Target, a DinB-like domain-containing protein: MNQPTNVPEYWLRGPLTDPAGSGQTVPALLQPAAHALLQARDDIRHALVGFPDSALWVRPAGLASVGFHLQHIAGVQDRMLTYARHEALTDAQFAALKQEGHPTAGQDTVAALLDRLSQQTDRTLAALCQTDPATLPDFRPVGRAGLPSTVGGLLFHAAEHSMRHTGQLLVTAKVVGNG

Starting design, a 68-residue minibinder: MKKAKKVSEFKSIEEYKEWFKKEFKKFKERVSKKTDGDPDAIAQVDNHEAVQLGLIELPLKLYFEKKK

Here is the predicted structure of the unmutated complex.
Amino acid sequence: MNQPTNVPEYWLRGPLTDPAGSGQTVPALLQPAAHALLQARDDIRHALVGFPDSALWVRPAGLASVGFHLQHIAGVQDRMLTYARHEALTDAQFAALKQEGHPTAGQDTVAALLDRLSQQTDRTLAALCQTDPATLPDFRPVGRAGLPSTVGGLLFHAAEHSMRHTGQLLVTAKVVGNG
Amino acid sequence: MKKAKKVSEFKSIEEYKEWFKKEFKKFKERVSKKTDGDPDAIAQVDNHEAVQLGLIELPLKLYFEKKK
Repeated sequence: MNQPTNVPEYWLRGPLTDPAGSGQTVPALLQPAAHALLQARDDIRHALVGFPDSALWVRPAGLASVGFHLQHIAGVQDRMLTYARHEALTDAQFAALKQEGHPTAGQDTVAALLDRLSQQTDRTLAALCQTDPATLPDFRPVGRAGLPSTVGGLLFHAAEHSMRHTGQLLVTAKVVGNG
Repeated sequence: MKKAKKVSEFKSIEEYKEWFKKEFKKFKERVSKKTDGDPDAIAQVDNHEAVQLGLIELPLKLYFEKKK
């Protein structure tokens, strides 16, 4: 995949100055998370240029599909933001989690899945912009198991997990799209 | 849903960290029971605790320095 080689990766671009289009900057401690989220989105967009809708759900060697990765990246961001607010997941969020990896209405084309990912990325960036850094240590138990976490840990995990699945998506797209 | 606490509910970094470690101890005991003391599972909890404490160290320090 050819990308403009004169545009540096986000970690080398310095502080983001208006990433959500709201006139707000990201707090300094959250800039690395914001860089990772934008890098993930941009890498995925470039990797899926020309990628056929019919290949979205192919599972190479039984591993996760491109469609799964697109759905999962957005879903994890949404769920981590919910946990960071100290809220339980809604029934709709549990249903969306169970549907990851399956075509559903409005999530059965590359264009639709990329649009949903972009919308979620914007919401995550806005949440980072609105986060008071003093709250990063606030305690957040996660899930039925009550996994001890913090606001900062959850926001970082949203970004880390997005990049982890982006790496898998890029390889998977090459495998199923080019043979 | 488990109890969430804000750092503002504590008098000091030391008090918050002591409470935080107690919550991890409770969680580790549940993991140990569920996994029959699997040392890898227990090590994962200890590693997660260390990462969380590291991530929040600077924000905690800055919060309590501003209160003085």

The site centers on target residues 133 to 150, where strands and loops present the nonpolar side chains of Pro137, Phe139, Leu147 and Pro148 alongside backbone groups open to hydrogen bonding. The binder meets this surface with two helices and an N-terminal loop, which also reaches target His86. All structures and outcomes here are computed, and none has been confirmed by experiment.

What does p.Lys2Ala do in the binder's N-terminal loop? It leaves predicted binding about the same. Alanine rests against target Pro141 as lysine does, so the long, charged side chain seems dispensable.

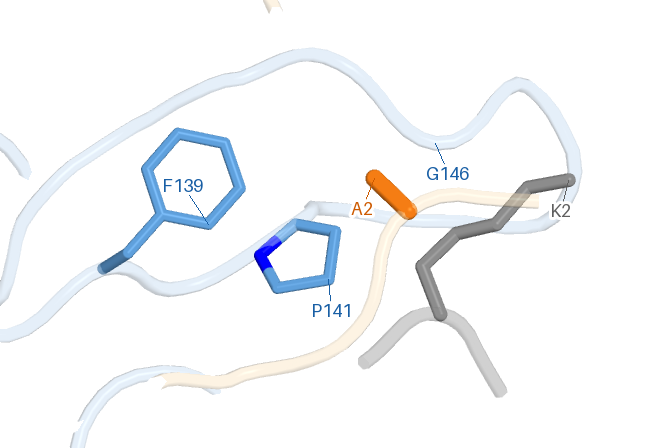
The p.Lys2Ala change near target Phe139, Pro141 and Gly146, with the old side chain gray, the new one orange and target residues blue. Here and below, any dashes link polar atoms that lie close in one sampled model; the description keeps to bonds found in a majority of the models.

How does p.Ile56Tyr, in the second helix, fare? This variant is predicted to bind far worse. Isoleucine sits against target Pro137 and Thr150, whereas with tyrosine the binder cannot be placed reliably. The large ring probably does not fit that space.

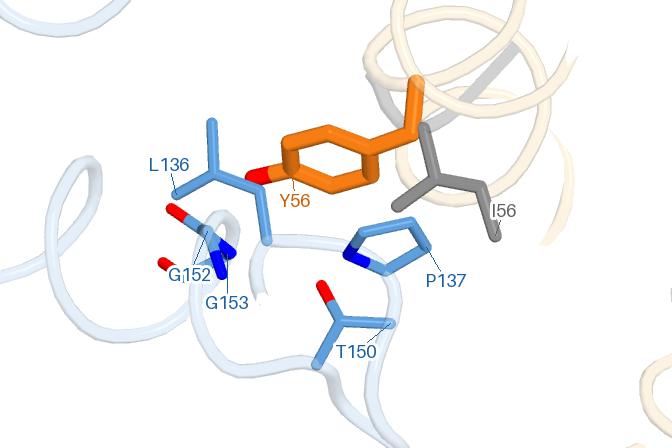
The p.Ile56Tyr change beside target Leu136, Pro137 and Thr150.

Does p.His48Arg, in the same helix, make a difference? The prediction hardly moves. Arginine keeps histidine's contact with target Leu147 but drops its hydrogen bond to the Pro148 backbone, and binder Phe27 leaves target Ala145. Neither lost interaction appears essential.

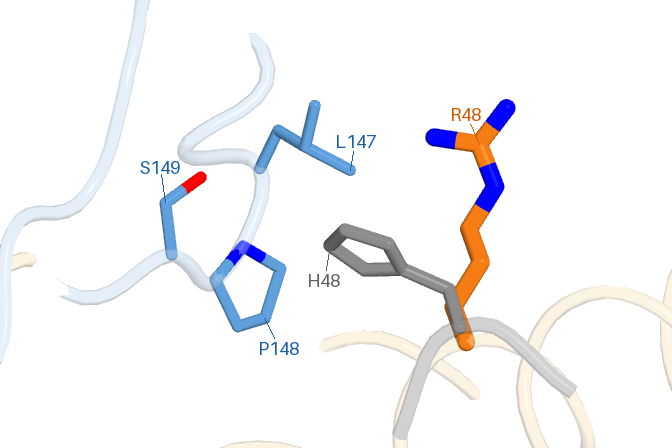
The p.His48Arg change with target Leu147, Pro148 and Ser149.

What follows from p.Met1Tyr at the binder's tip? The variant comes out level in the prediction. Methionine touches target His86, Glu87 and Ala88, and tyrosine only His86, which suggests that these terminal contacts contribute little.

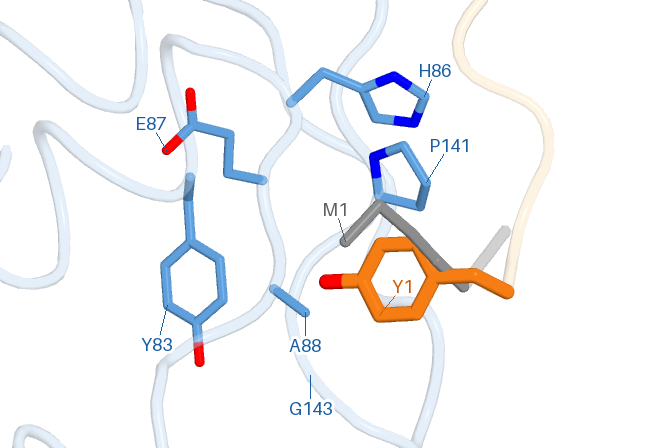
The p.Met1Tyr change near target His86, Glu87 and Ala88.

What is the effect of p.Pro59Leu in the second helix? It is computed to be unfavorable. Proline nestles among target Leu29, Leu136 and Pro137, while the leucine variant yields no trustworthy arrangement. Leucine usually suits a helix better, but proline's compact ring, or the bend it encourages, may match this patch.

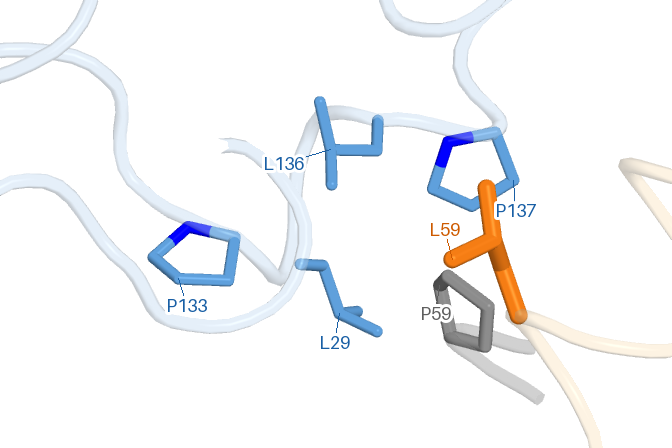
The p.Pro59Leu change among target Leu29, Leu136 and Pro137.

And p.Leu60Ser, one residue along? It comes out behind in the prediction. Leucine lies against target Pro137, which the small, polar serine only grazes. Binder Tyr16 gains contact with target Pro137 and a hydrogen bond to the Phe139 backbone, and binder Phe20 reaches target Ser149, but these apparently cannot replace the lost nonpolar contact.

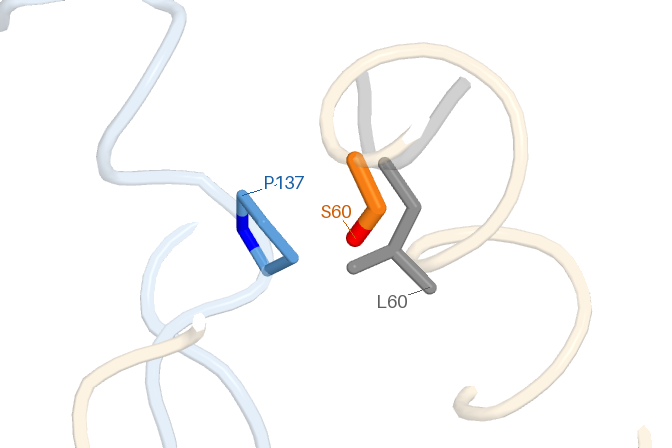
The p.Leu60Ser change next to target Pro137.

How does the first helix respond to p.Trp19Phe? The variant is predicted to bind far better and replaces the starting sequence as the best design so far. Either ring meets target Phe139. Elsewhere, binder Tyr16 gains contact with target Pro137 and binder Ile56 with target Leu136, while binder Phe20 leaves target Thr150. The smaller ring may let the helices settle more comfortably on the site.

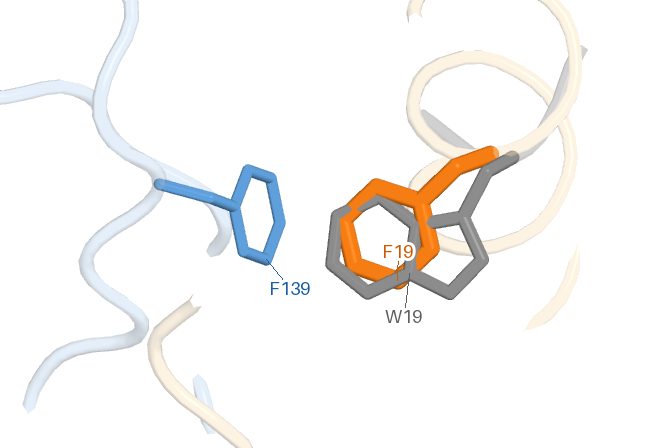
The p.Trp19Phe change beside target Phe139.

With binder Phe19 in place, what does p.Lys2Ala do? It is computed to be neutral and is not kept. Here lysine donates a hydrogen bond to the backbone of target Arg144, and alanine exchanges it for contact with Pro141 at no evident cost.

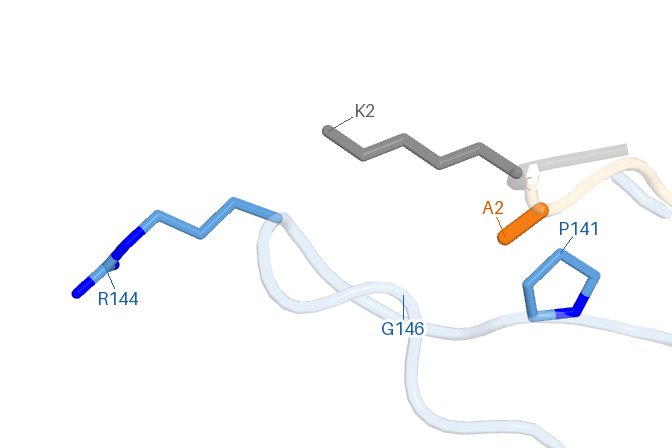
The p.Lys2Ala change with target Pro141, Arg144 and Gly146.

Where does p.His48Tyr leave the design? Predicted binding is about even, so histidine stays. Tyrosine retains the hydrogen bond to the target's Pro148 backbone, adds one to Ser149 and touches Leu147. Binder Arg30 also bonds to the backbone of target Gly146. However, binder Phe27 loses that glycine and binder Gln52 loses its hydrogen bonds to target Thr150, so gains and losses may cancel.

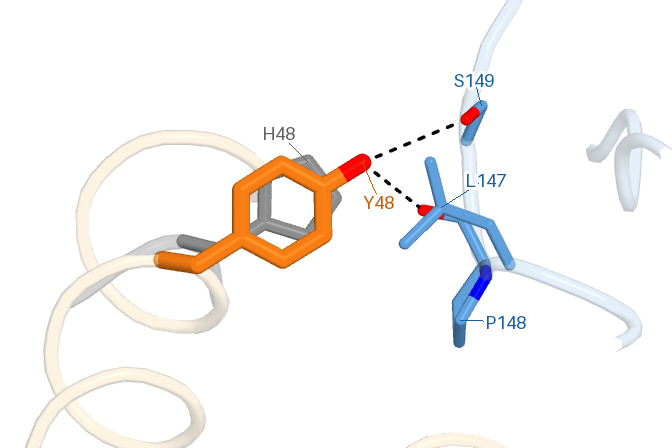
The p.His48Tyr change alongside target Leu147, Pro148 and Ser149.

What about p.Tyr63Leu, late in the second helix? It falls far behind in the prediction. Both side chains merely brush target Ala134, while binder Phe20 regains target Thr150 and binder Ile56 loses target Leu136. These contacts do not explain so large an effect.

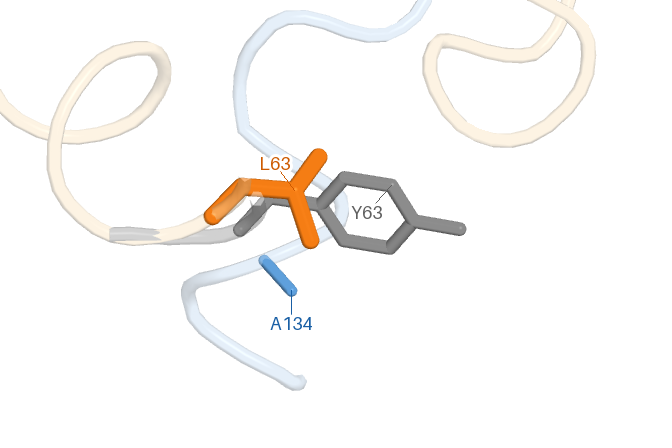
The p.Tyr63Leu change near target Ala134.

How does p.Ile56Leu compare with the best design so far? It is predicted to bind worse. Leucine keeps target Pro137 and Thr150 but misses Leu136. Binder Gln52 loses its hydrogen bonds to target Thr150 and binder Tyr16 no longer leans on target Pro137, although binder Met1 picks up target His86, Glu87 and Ala88. Together with the tyrosine result at position 56, this suggests that isoleucine's particular shape matters.

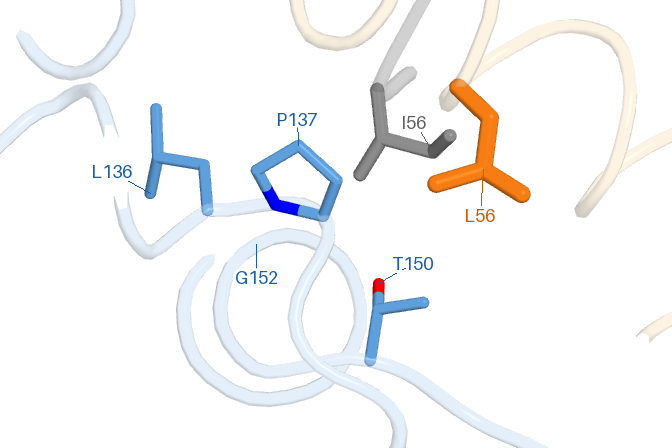
The p.Ile56Leu change with target Leu136, Pro137 and Thr150.

What happens with p.Ala4Pro in the N-terminal loop? The change is computed to be unfavorable. Alanine touches target His86, proline holds no lasting contact with the target, and binder Ile56 slips off target Leu136. Proline's constrained backbone may distort the loop.

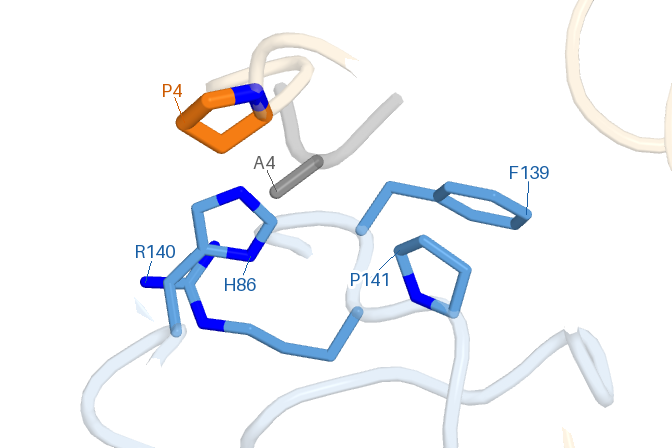
The p.Ala4Pro change near target His86, Phe139, Arg140 and Pro141.

Does p.Arg30Gln, in the first helix, shift the result? Predicted binding is essentially unchanged, and arginine stays. Both residues hydrogen-bond to the backbone of target Ala145, so a neutral donor seems to serve as well as a charged one.

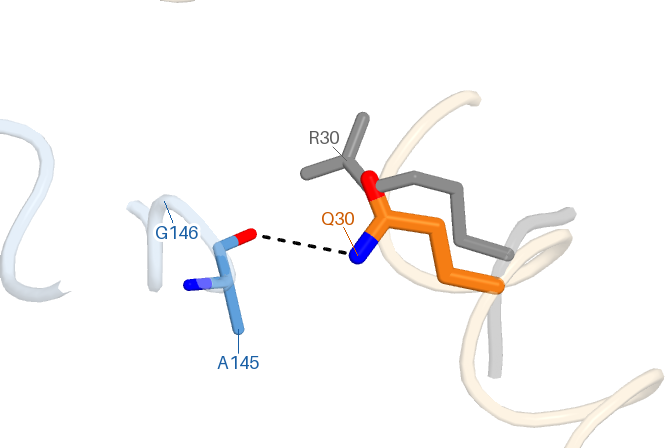
The p.Arg30Gln change beside target Ala145 and Gly146.

Back in the loop, how does p.Ala4Leu fare? It is predicted to bind far worse. Leucine keeps target His86 and adds Arg140, while binder Phe20 gains target Thr150 and binder Ile56 loses target Leu136. Added contact need not mean a better fit: given the proline result, position 4 may tolerate neither bulk nor backbone constraint.

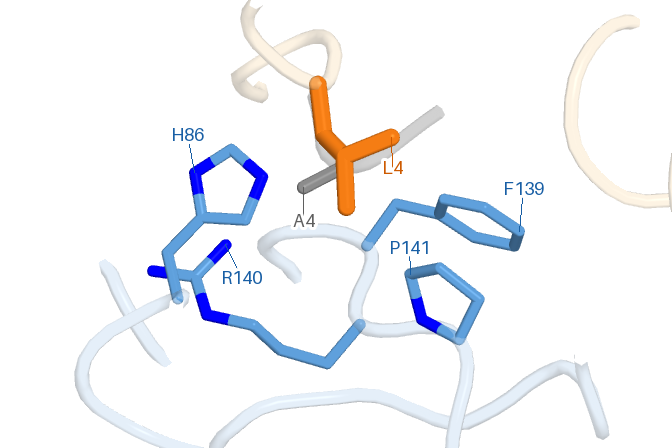
The p.Ala4Leu change with target His86, Phe139, Arg140 and Pro141.

What does p.Phe24Met do in the first helix? It comes out ahead in the prediction and is kept. Methionine lies against target Pro148 as phenylalanine does, and binder Phe20 now reaches target Pro148, Ser149 and Thr150, though binder Ile56 gives up target Leu136. The flexible side chain may leave its neighbor room to approach the strand.

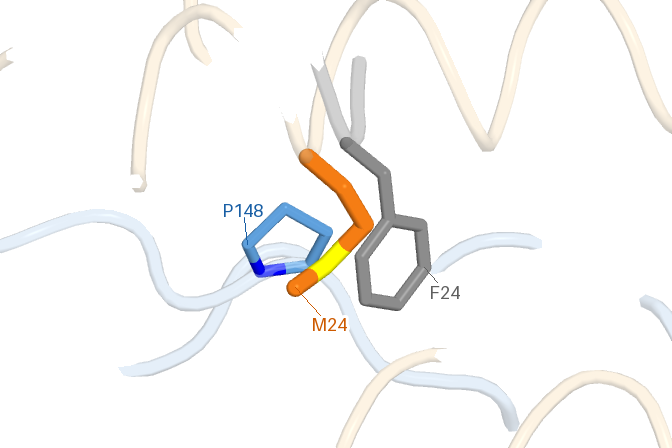
The p.Phe24Met change next to target Pro148.

The best design overall carries p.Trp19Phe/p.Phe24Met and is predicted to bind far better than the starting design: MKKAKKVSEFKSIEEYKEFFKKEMKKFKERVSKKTDGDPDAIAQVDNHEAVQLGLIELPLKLYFEKKK

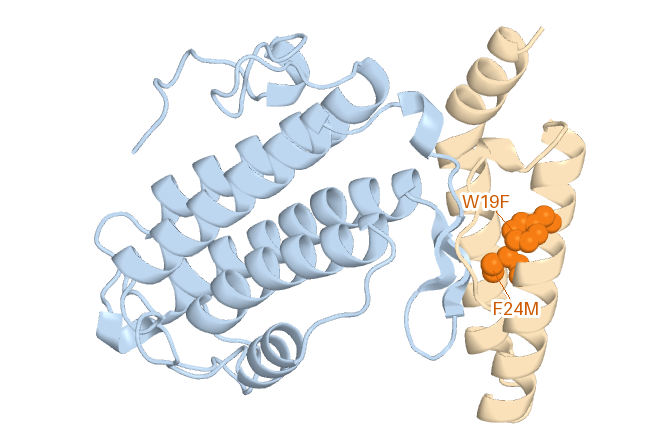
The final complex, with the target pale blue, the binder pale orange and the side chains from p.Trp19Phe/p.Phe24Met as orange spheres.

Against this target, the predictions favor closely fitted nonpolar side chains. In the binder's first helix, Phe19, Phe20, Met24 and Phe27 cover target Phe139 and Pro148, with phenylalanine preferred over tryptophan at 19 and methionine over phenylalanine at 24. In the second, branched Ile56, compact Pro59 and nonpolar Leu60 gather around target Pro137. Modelled hydrogen bonds from the backbone of binder Lys5 and Val7, and from binder Tyr16 and Gln52, complete the interface, though no variant tests those positions directly.

Binder positions 1, 2, 30 and 48 tolerate the changes tried. The predictions favor keeping a small alanine at 4 and tyrosine at 63, and avoiding proline or leucine at 4, tyrosine or leucine at 56, leucine at 59 or 63, and serine at 60.